# Interface edits in a nanobody against head decoration protein

Target, head decoration protein: MNVKTETVTATKEILYNDHYVGKPYTVSATGVTANSEGKKIVPAGTILPANDATAEGVLLFDTNVTDGDRTATIVIHGFIKSAALPAAPAAEAKTALKDIQFIG

Starting nanobody, numbered sequentially along the chain: EVQLVESGGRLVRTGGSLRLSCAASGFISSLYNVGWFRQAPGKEREVVAAINLWDGDTTHASFVKGRFTISRDNAKNTVYLQMNSLKPEDTAVYYCAASGRIGELTAEFFKYWGQGTQVTVSS

In silico complex, binder last:
Amino acid sequence: MNVKTETVTATKEILYNDHYVGKPYTVSATGVTANSEGKKIVPAGTILPANDATAEGVLLFDTNVTDGDRTATIVIHGFIKSAALPAAPAAEAKTALKDIQFIG
Amino acid sequence: EVQLVESGGRLVRTGGSLRLSCAASGFISSLYNVGWFRQAPGKEREVVAAINLWDGDTTHASFVKGRFTISRDNAKNTVYLQMNSLKPEDTAVYYCAASGRIGELTAEFFKYWGQGTQVTVSS
């Protein structure tokens, strides 16, 4: 802890640690299911654009697309908790996301 | 790879009820959505209902809302479509389909498909 004393717990829910690289990504609202409050939420940990060989990254935070497409952050390099993801990464997605280690 | 098998389709009278089942097997933990589609003769496949596998949230096409309900049983890896107040217009082959893509509820974005089960609603 550069200041242990600074018990800074800035680790994101899906991140194993704070060593990551993110990039902007436009999350599409098309076809996203509205929840009981009428909000369209794409969950953190979603592999985008799909959980397959086309994967480009992992969505860092829940992203609200109720009002249309939203620019958000996808993780392209780093360490991600497998148990925190909404679905298990497919083998093809892991191959495409070669700079991400899925922990657990 | 994922395999989907539908069952439960049959002939029913107008106003009747029917429950379709979709049993999933294979690497199903990688899926985000399961949905029911239908295709009447001479028409394109259309989404009827879908369910998110991570939180259970559902969507239903407006033309079936209030009459059809999608649900799941995680212990059996099975998704259901309860169909009530059936009309002759509901006659179609019903397909179970699955996707590793969030929010894309058109047929072109569903990777895995069952063989279909025929539902016929008589007058």

Nothing was tested at the bench; all structures and effects on binding are computational predictions.

## D57S

Under D57S, the predicted interface became neither appreciably stronger nor weaker. In CDR2 of the binder, Asp57 had rested against target Asn35, whereas Ser57 met Thr33 in the same target loop and hydrogen-bonded to it. Elsewhere, binder Phe27 reached target Pro89, and target Thr46 gained contact with binder Trp54 while losing it with Ile102. These exchanges may have balanced out. The starting design remained the incumbent, the design to beat.

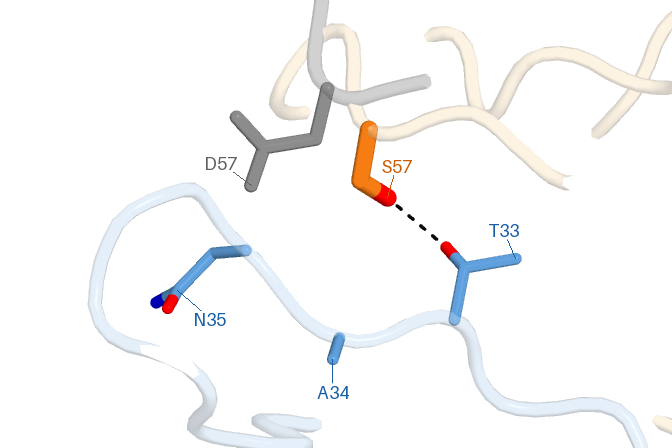
D57S beside target Thr33, Ala34 and Asn35, with the old side chain in gray, the new one in orange and target residues in blue. Each close-up shows one of several predicted models, with close polar atoms joined by dashes; the text counts only contacts that most of the models share.

## Y32H

Y32H was notable for greatly impairing predicted binding. Tyr32, in CDR1, had lain against target Thr46, Asn51 and Ala87 and formed a hydrogen bond to the backbone of Ile47, a strand residue. With histidine, the nanobody could not be placed reliably on the target. The shorter, more polar side chain probably could not reproduce tyrosine's combination of packing and reach, and the edit was dropped.

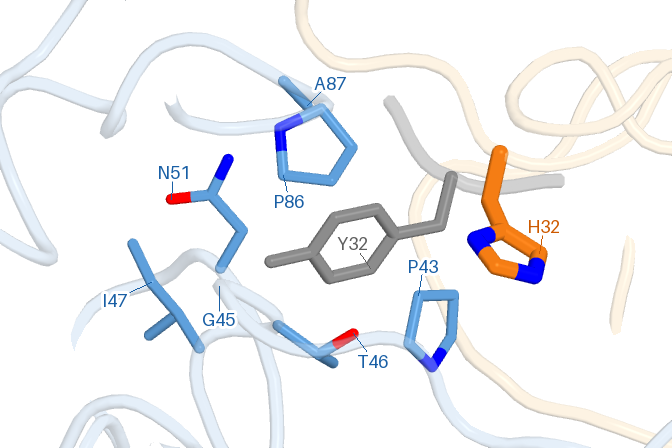
Y32H among target residues including Thr46, Ile47, Asn51 and Ala87.

## I102H

The I102H candidate's modelled grip on the target was far looser than the incumbent's. Ile102, in CDR3, had covered the target strand residues Val42 and Thr46, whose methyl groups offer a nonpolar surface. No dependable binding arrangement emerged for the candidate, possibly because burying a polar imidazole on that surface was costly. Ile102 was retained.

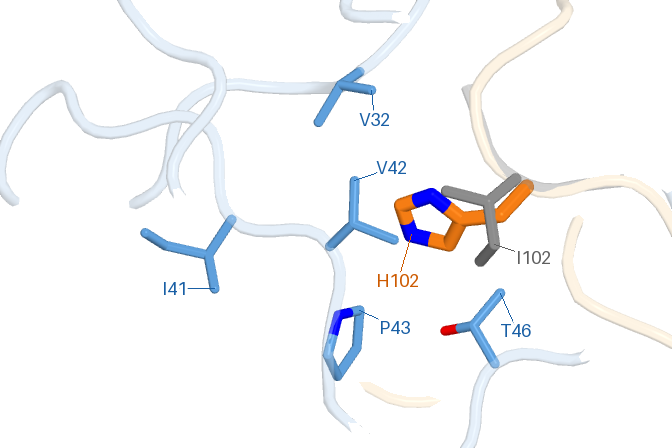
I102H with target Val32, Ile41, Val42, Pro43 and Thr46.

## S30N+I102E

Set against the incumbent, S30N+I102E was predicted to bind far more weakly. Ser30, in CDR1, had touched target Ala90 and hydrogen-bonded through its backbone to target Asn51. The candidate's position on the target was too uncertain for new contacts to be assigned. A carboxylate at binder position 102 would plausibly suit target Val42 and Thr46 poorly, but the effects of the two edits could not be separated. Neither was kept.

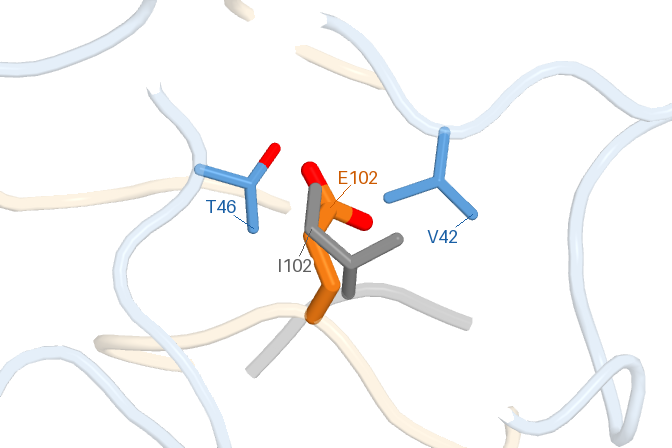
I102E near target Val42 and Thr46, with the candidate laid onto the earlier design's pose.

## W54Y

Predicted engagement of the target by the W54Y candidate intensified. Trp54, in CDR2, had sat against target Pro43 and Pro86, and Tyr54 kept the same partners. Aromatic faces generally pair well with proline rings, and the smaller ring may have fitted this site more comfortably, although the unchanged contacts did not themselves explain the gain. This candidate became the incumbent.

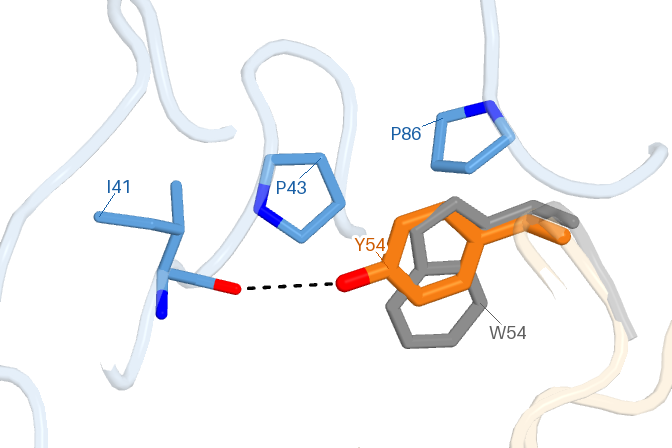
W54Y beside target Ile41, Pro43 and Pro86.

## R101W

Under R101W, the computed interface became much weaker. Arg101, in CDR3, had leaned on Ala50 in a target loop, and its replacement left no trustworthy model of the complex. Arginine can lay its flexible stem against a small side chain while keeping its charge in water, an arrangement that a broad, rigid indole probably could not adopt. The incumbent stood.

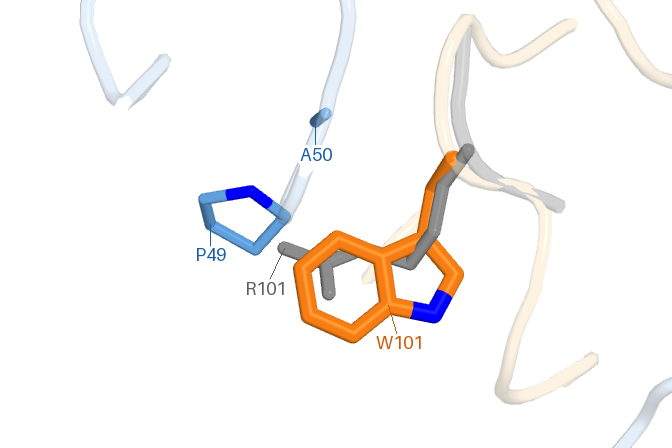
R101W next to target Pro49 and Ala50.

## N52S+T58S

N52S+T58S was of interest because it left predicted binding about where it was. Both CDR2 residues lay at the fringe of the interface, Asn52 grazing target Thr33 and Thr58 grazing target Thr33 and Ala34. Ser52 had no persistent contact, while Ser58 kept the same marginal ones. Apparently little was at stake in this pair of changes, and they were not carried forward.

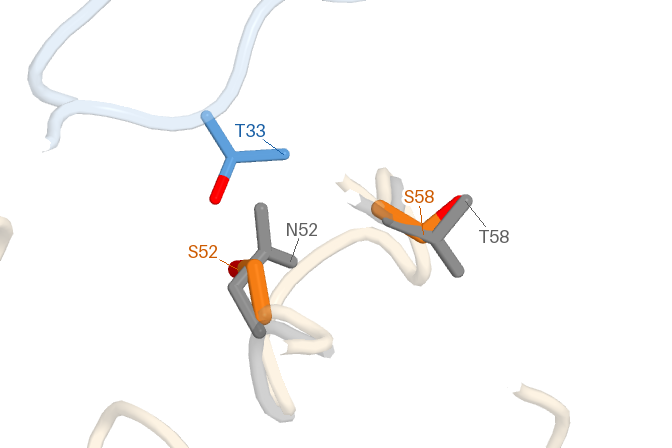
N52S+T58S with target Thr33.

## R101M

The R101M candidate's predicted hold on the target was looser than the incumbent's. Met101 rested on target Ala50 just as Arg101 had, so the contacts offered no direct explanation. Methionine resembles arginine's flexible stem but lacks its charged tip, suggesting that the charge or its solvation contributed something beyond packing. Arg101 stayed.

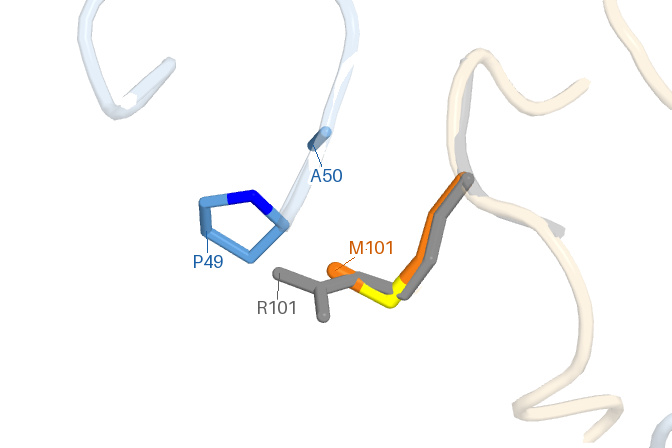
R101M next to target Pro49 and Ala50.

## Y54R

Compared with the incumbent, Y54R was expected to bind much more weakly. The edit removed the binder ring that had lain against target Pro43 and Pro86, and the resulting complex could not be modelled with confidence. Since both tryptophan and tyrosine had been accommodated, the prolines seemed to favor an aromatic face over a flexible, charged chain. Tyr54 was kept.

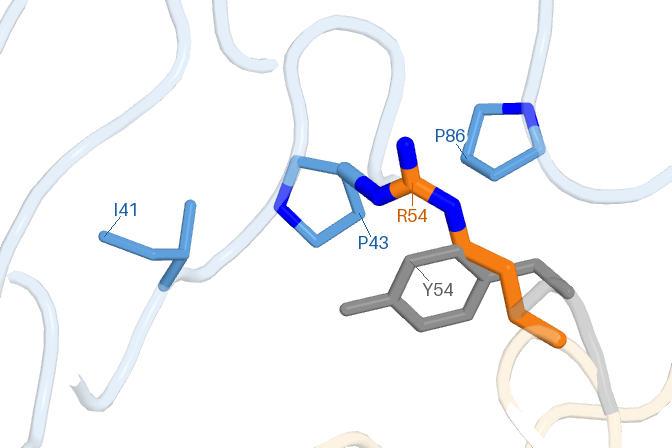
Y54R beside target Ile41, Pro43 and Pro86.

## L31E

Modelled engagement of the target by the L31E candidate waned sharply. Leu31, in CDR1, had only brushed target Ala87, yet with glutamate no reliable placement was found. So faint a contact did not account for the loss. Leucine may have supported the shape of CDR1, or a charge may have been poorly tolerated so near the interface. The edit was discarded.

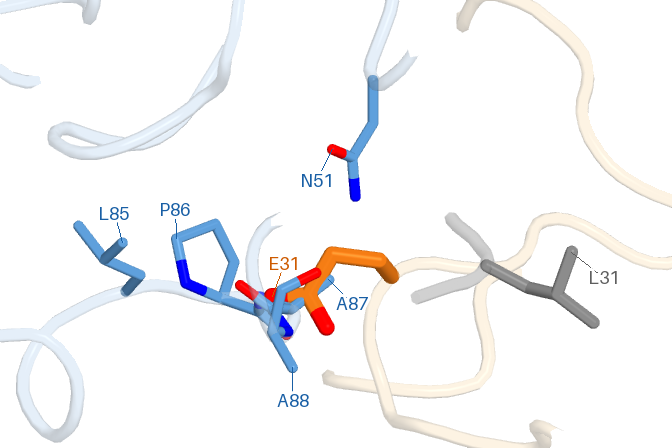
L31E laid onto the earlier design's pose, near target residues including Asn51, Pro86 and Ala87.

## S30I+I102Y

Under S30I+I102Y, the predicted interface became stronger. In the incumbent, Ser30 had offered only its backbone hydrogen bond to target Asn51; Ile30 preserved this and also packed against target Ala90. Tyr102 kept isoleucine's contacts with target Val42 and Thr46 and extended to Pro43. A hydrogen bond also appeared between binder Thr59 and target Thr33. Broader nonpolar coverage was a plausible cause, though neither edit could be credited alone. Both passed into the new incumbent.

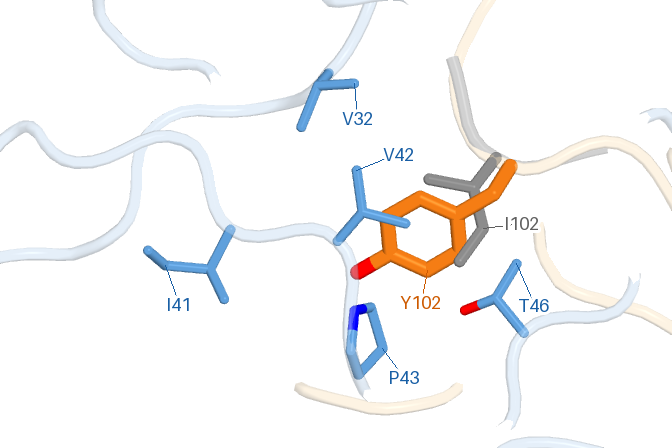
I102Y with target Val32, Ile41, Val42, Pro43 and Thr46.

## G103L

G103L merited attention because it severely impaired computed binding. Gly103, in CDR3, had skimmed the target loop at Thr30, Gly31 and Val32, and the leucine candidate had no well-defined binding mode. There may have been no room for a side chain there, or CDR3 may have needed a backbone conformation that glycine adopts most easily. The incumbent was unchanged.

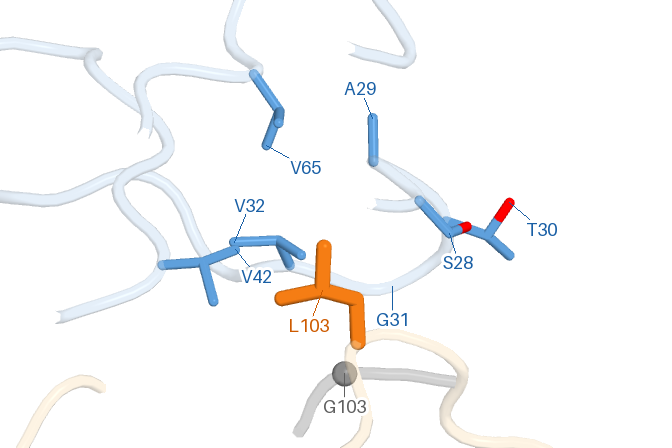
G103L laid onto the earlier design's pose, among target residues including Thr30, Gly31 and Val32.

## G100L

The G100L candidate's predicted grip on the target was far tighter than the incumbent's. Gly100, in CDR3, had formed a main-chain hydrogen bond with the backbone of target Asn51. Leu100 retained that bond and added side-chain packing against the same residue, while the bond from binder Thr59 to target Thr33 was lost. Leucine probably filled space that glycine had left empty, perhaps also sheltering the backbone bond from water. This candidate became the incumbent.

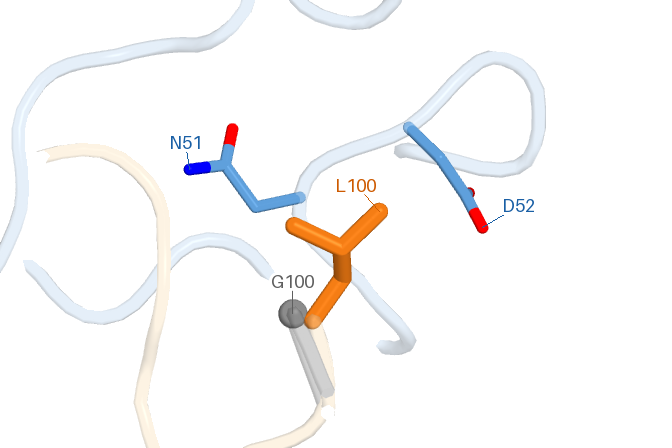
G100L beside target Asn51 and Asp52.

## Y32N

Relative to the incumbent, Y32N was predicted to bind more weakly. Asn32 made only glancing contact with target Asn51 and Ala87, giving up tyrosine's packing on target Thr46 and its hydrogen bond to the Ile47 backbone. A hydrogen bond present in the incumbent between binder Tyr54 and target Lys12 also disappeared. As with histidine, a shorter polar side chain seemed unable to span the site, and Tyr32 was retained.

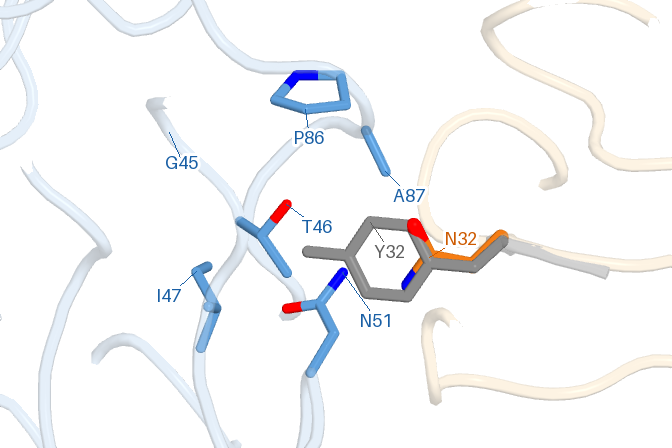
Y32N among target residues including Thr46, Ile47, Asn51 and Ala87.

## Y32V+L100Q

Computed engagement of the target by Y32V+L100Q fell steeply. Val32 held no lasting contact with the target. Gln100 kept the backbone pairing and packing with target Asn51 and added a hydrogen bond to that residue's backbone. Binder Tyr102 also bonded to the backbone of target Ile41, while binder Leu105 left target Gly31. Losing the Tyr32 contacts probably contributed, but neither substitution was examined alone, and neither was adopted.

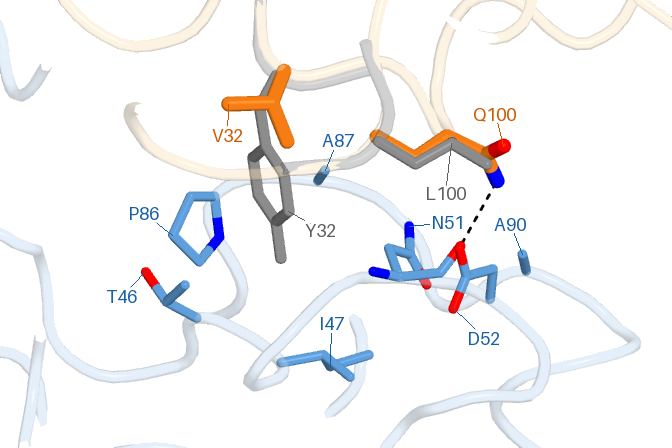
Y32V+L100Q with target residues including Thr46, Ile47, Asn51, Asp52 and Ala87.

## L100Y

Under L100Y, the modelled interface became far weaker. Tyr100 maintained the backbone hydrogen bond with target Asn51 and spread across Ala50, Asn51 and Asp52 in that loop, and binder Thr59 regained its bond to target Thr33. The wider contacts did not explain the decline. One possibility was that the rigid ring fitted against the loop less comfortably than leucine's compact branch. Leu100 stayed.

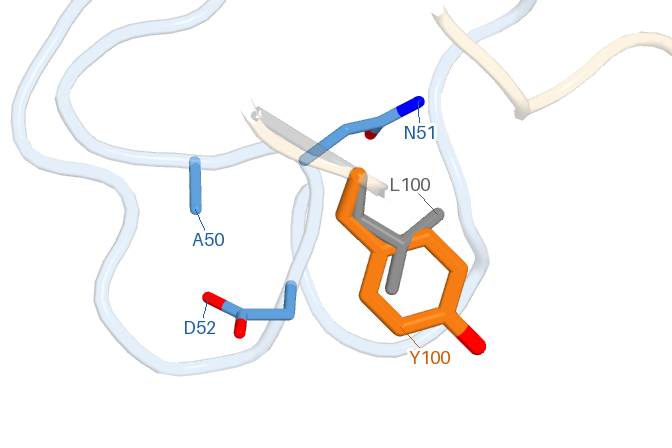
L100Y beside target Ala50, Asn51 and Asp52.

## L100H

L100H was informative because it greatly impaired predicted binding. His100 preserved leucine's interactions with target Asn51 and added both packing and a hydrogen bond with target Asp52. Binder Thr59 bonded to target Thr33, whereas binder Tyr54 lost its bond to target Lys12. The new polar contacts may not have repaid the cost of displacing water, or a ring may again have been a poor shape for the site. The edit was not kept.

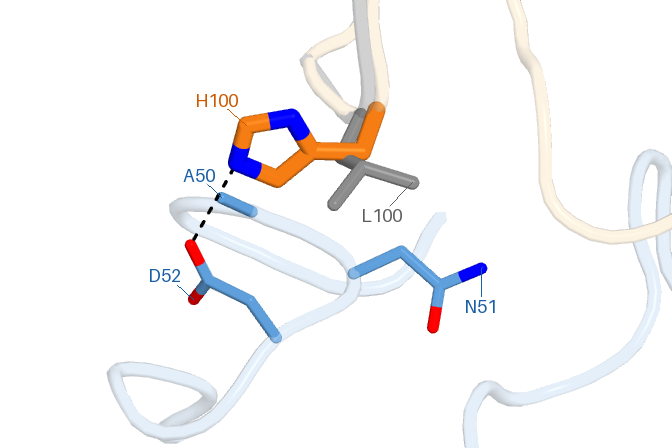
L100H beside target Ala50, Asn51 and Asp52.

## S30I+W54Y+G100L+I102Y

The best design overall carried S30I+W54Y+G100L+I102Y. It was predicted to bind far better than the starting nanobody, and its interface was modelled with confidence.

Final sequence: EVQLVESGGRLVRTGGSLRLSCAASGFISILYNVGWFRQAPGKEREVVAAINLYDGDTTHASFVKGRFTISRDNAKNTVYLQMNSLKPEDTAVYYCAASLRYGELTAEFFKYWGQGTQVTVSS

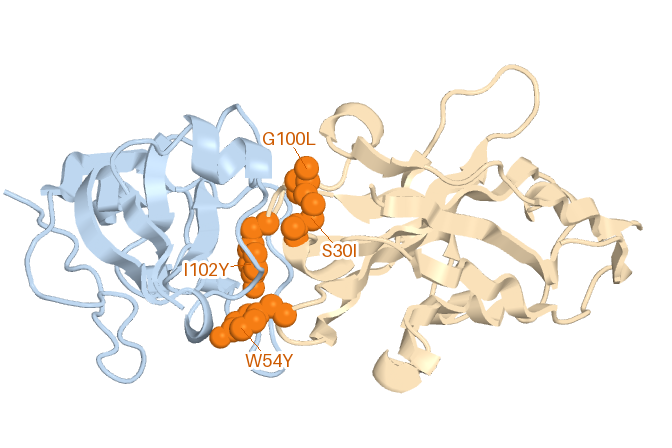
The whole final complex, with the target in pale blue, the binder in pale orange and side chains that differ from the start as orange spheres.

The predictions favored aromatic side chains over the target's strands and nearby prolines. At binder position 32 they preferred tyrosine, which packed against target Thr46, Asn51 and Ala87 while bonding to the Ile47 backbone. At position 54 they preferred tyrosine to tryptophan; in the final design it lay against target Pro43 and Pro86 and bonded to Lys12. Binder Tyr102, over target Val42, Pro43 and Thr46, was favored jointly with binder Ile30, against target Ala88 and Ala90.

Along the target loop around Asn51, the predictions favored a branched aliphatic residue, leucine, at binder position 100, and arginine at 101 against target Ala50. Backbone hydrogen bonds accompanied this packing, joining binder Ile30 and Leu100 to target Asn51, binder Ser29 to target Ala88, and binder Glu104 to target Thr30. Binder Leu105 rested on target Gly31, and binder Asp57 on target Thr33 to Asn35. Serine made little difference at position 57, or at 52 and 58 together.

The changes to avoid in the binder, according to the predictions, were shorter side chains at 32, glutamate at 31, arginine at 54, histidine at 102, tyrosine or histidine in place of Leu100, tryptophan or methionine at 101, and leucine in place of Gly103. Extra contacts or hydrogen bonds did not by themselves improve predicted binding, which appeared to depend more on how well each side chain's shape and polarity suited its site.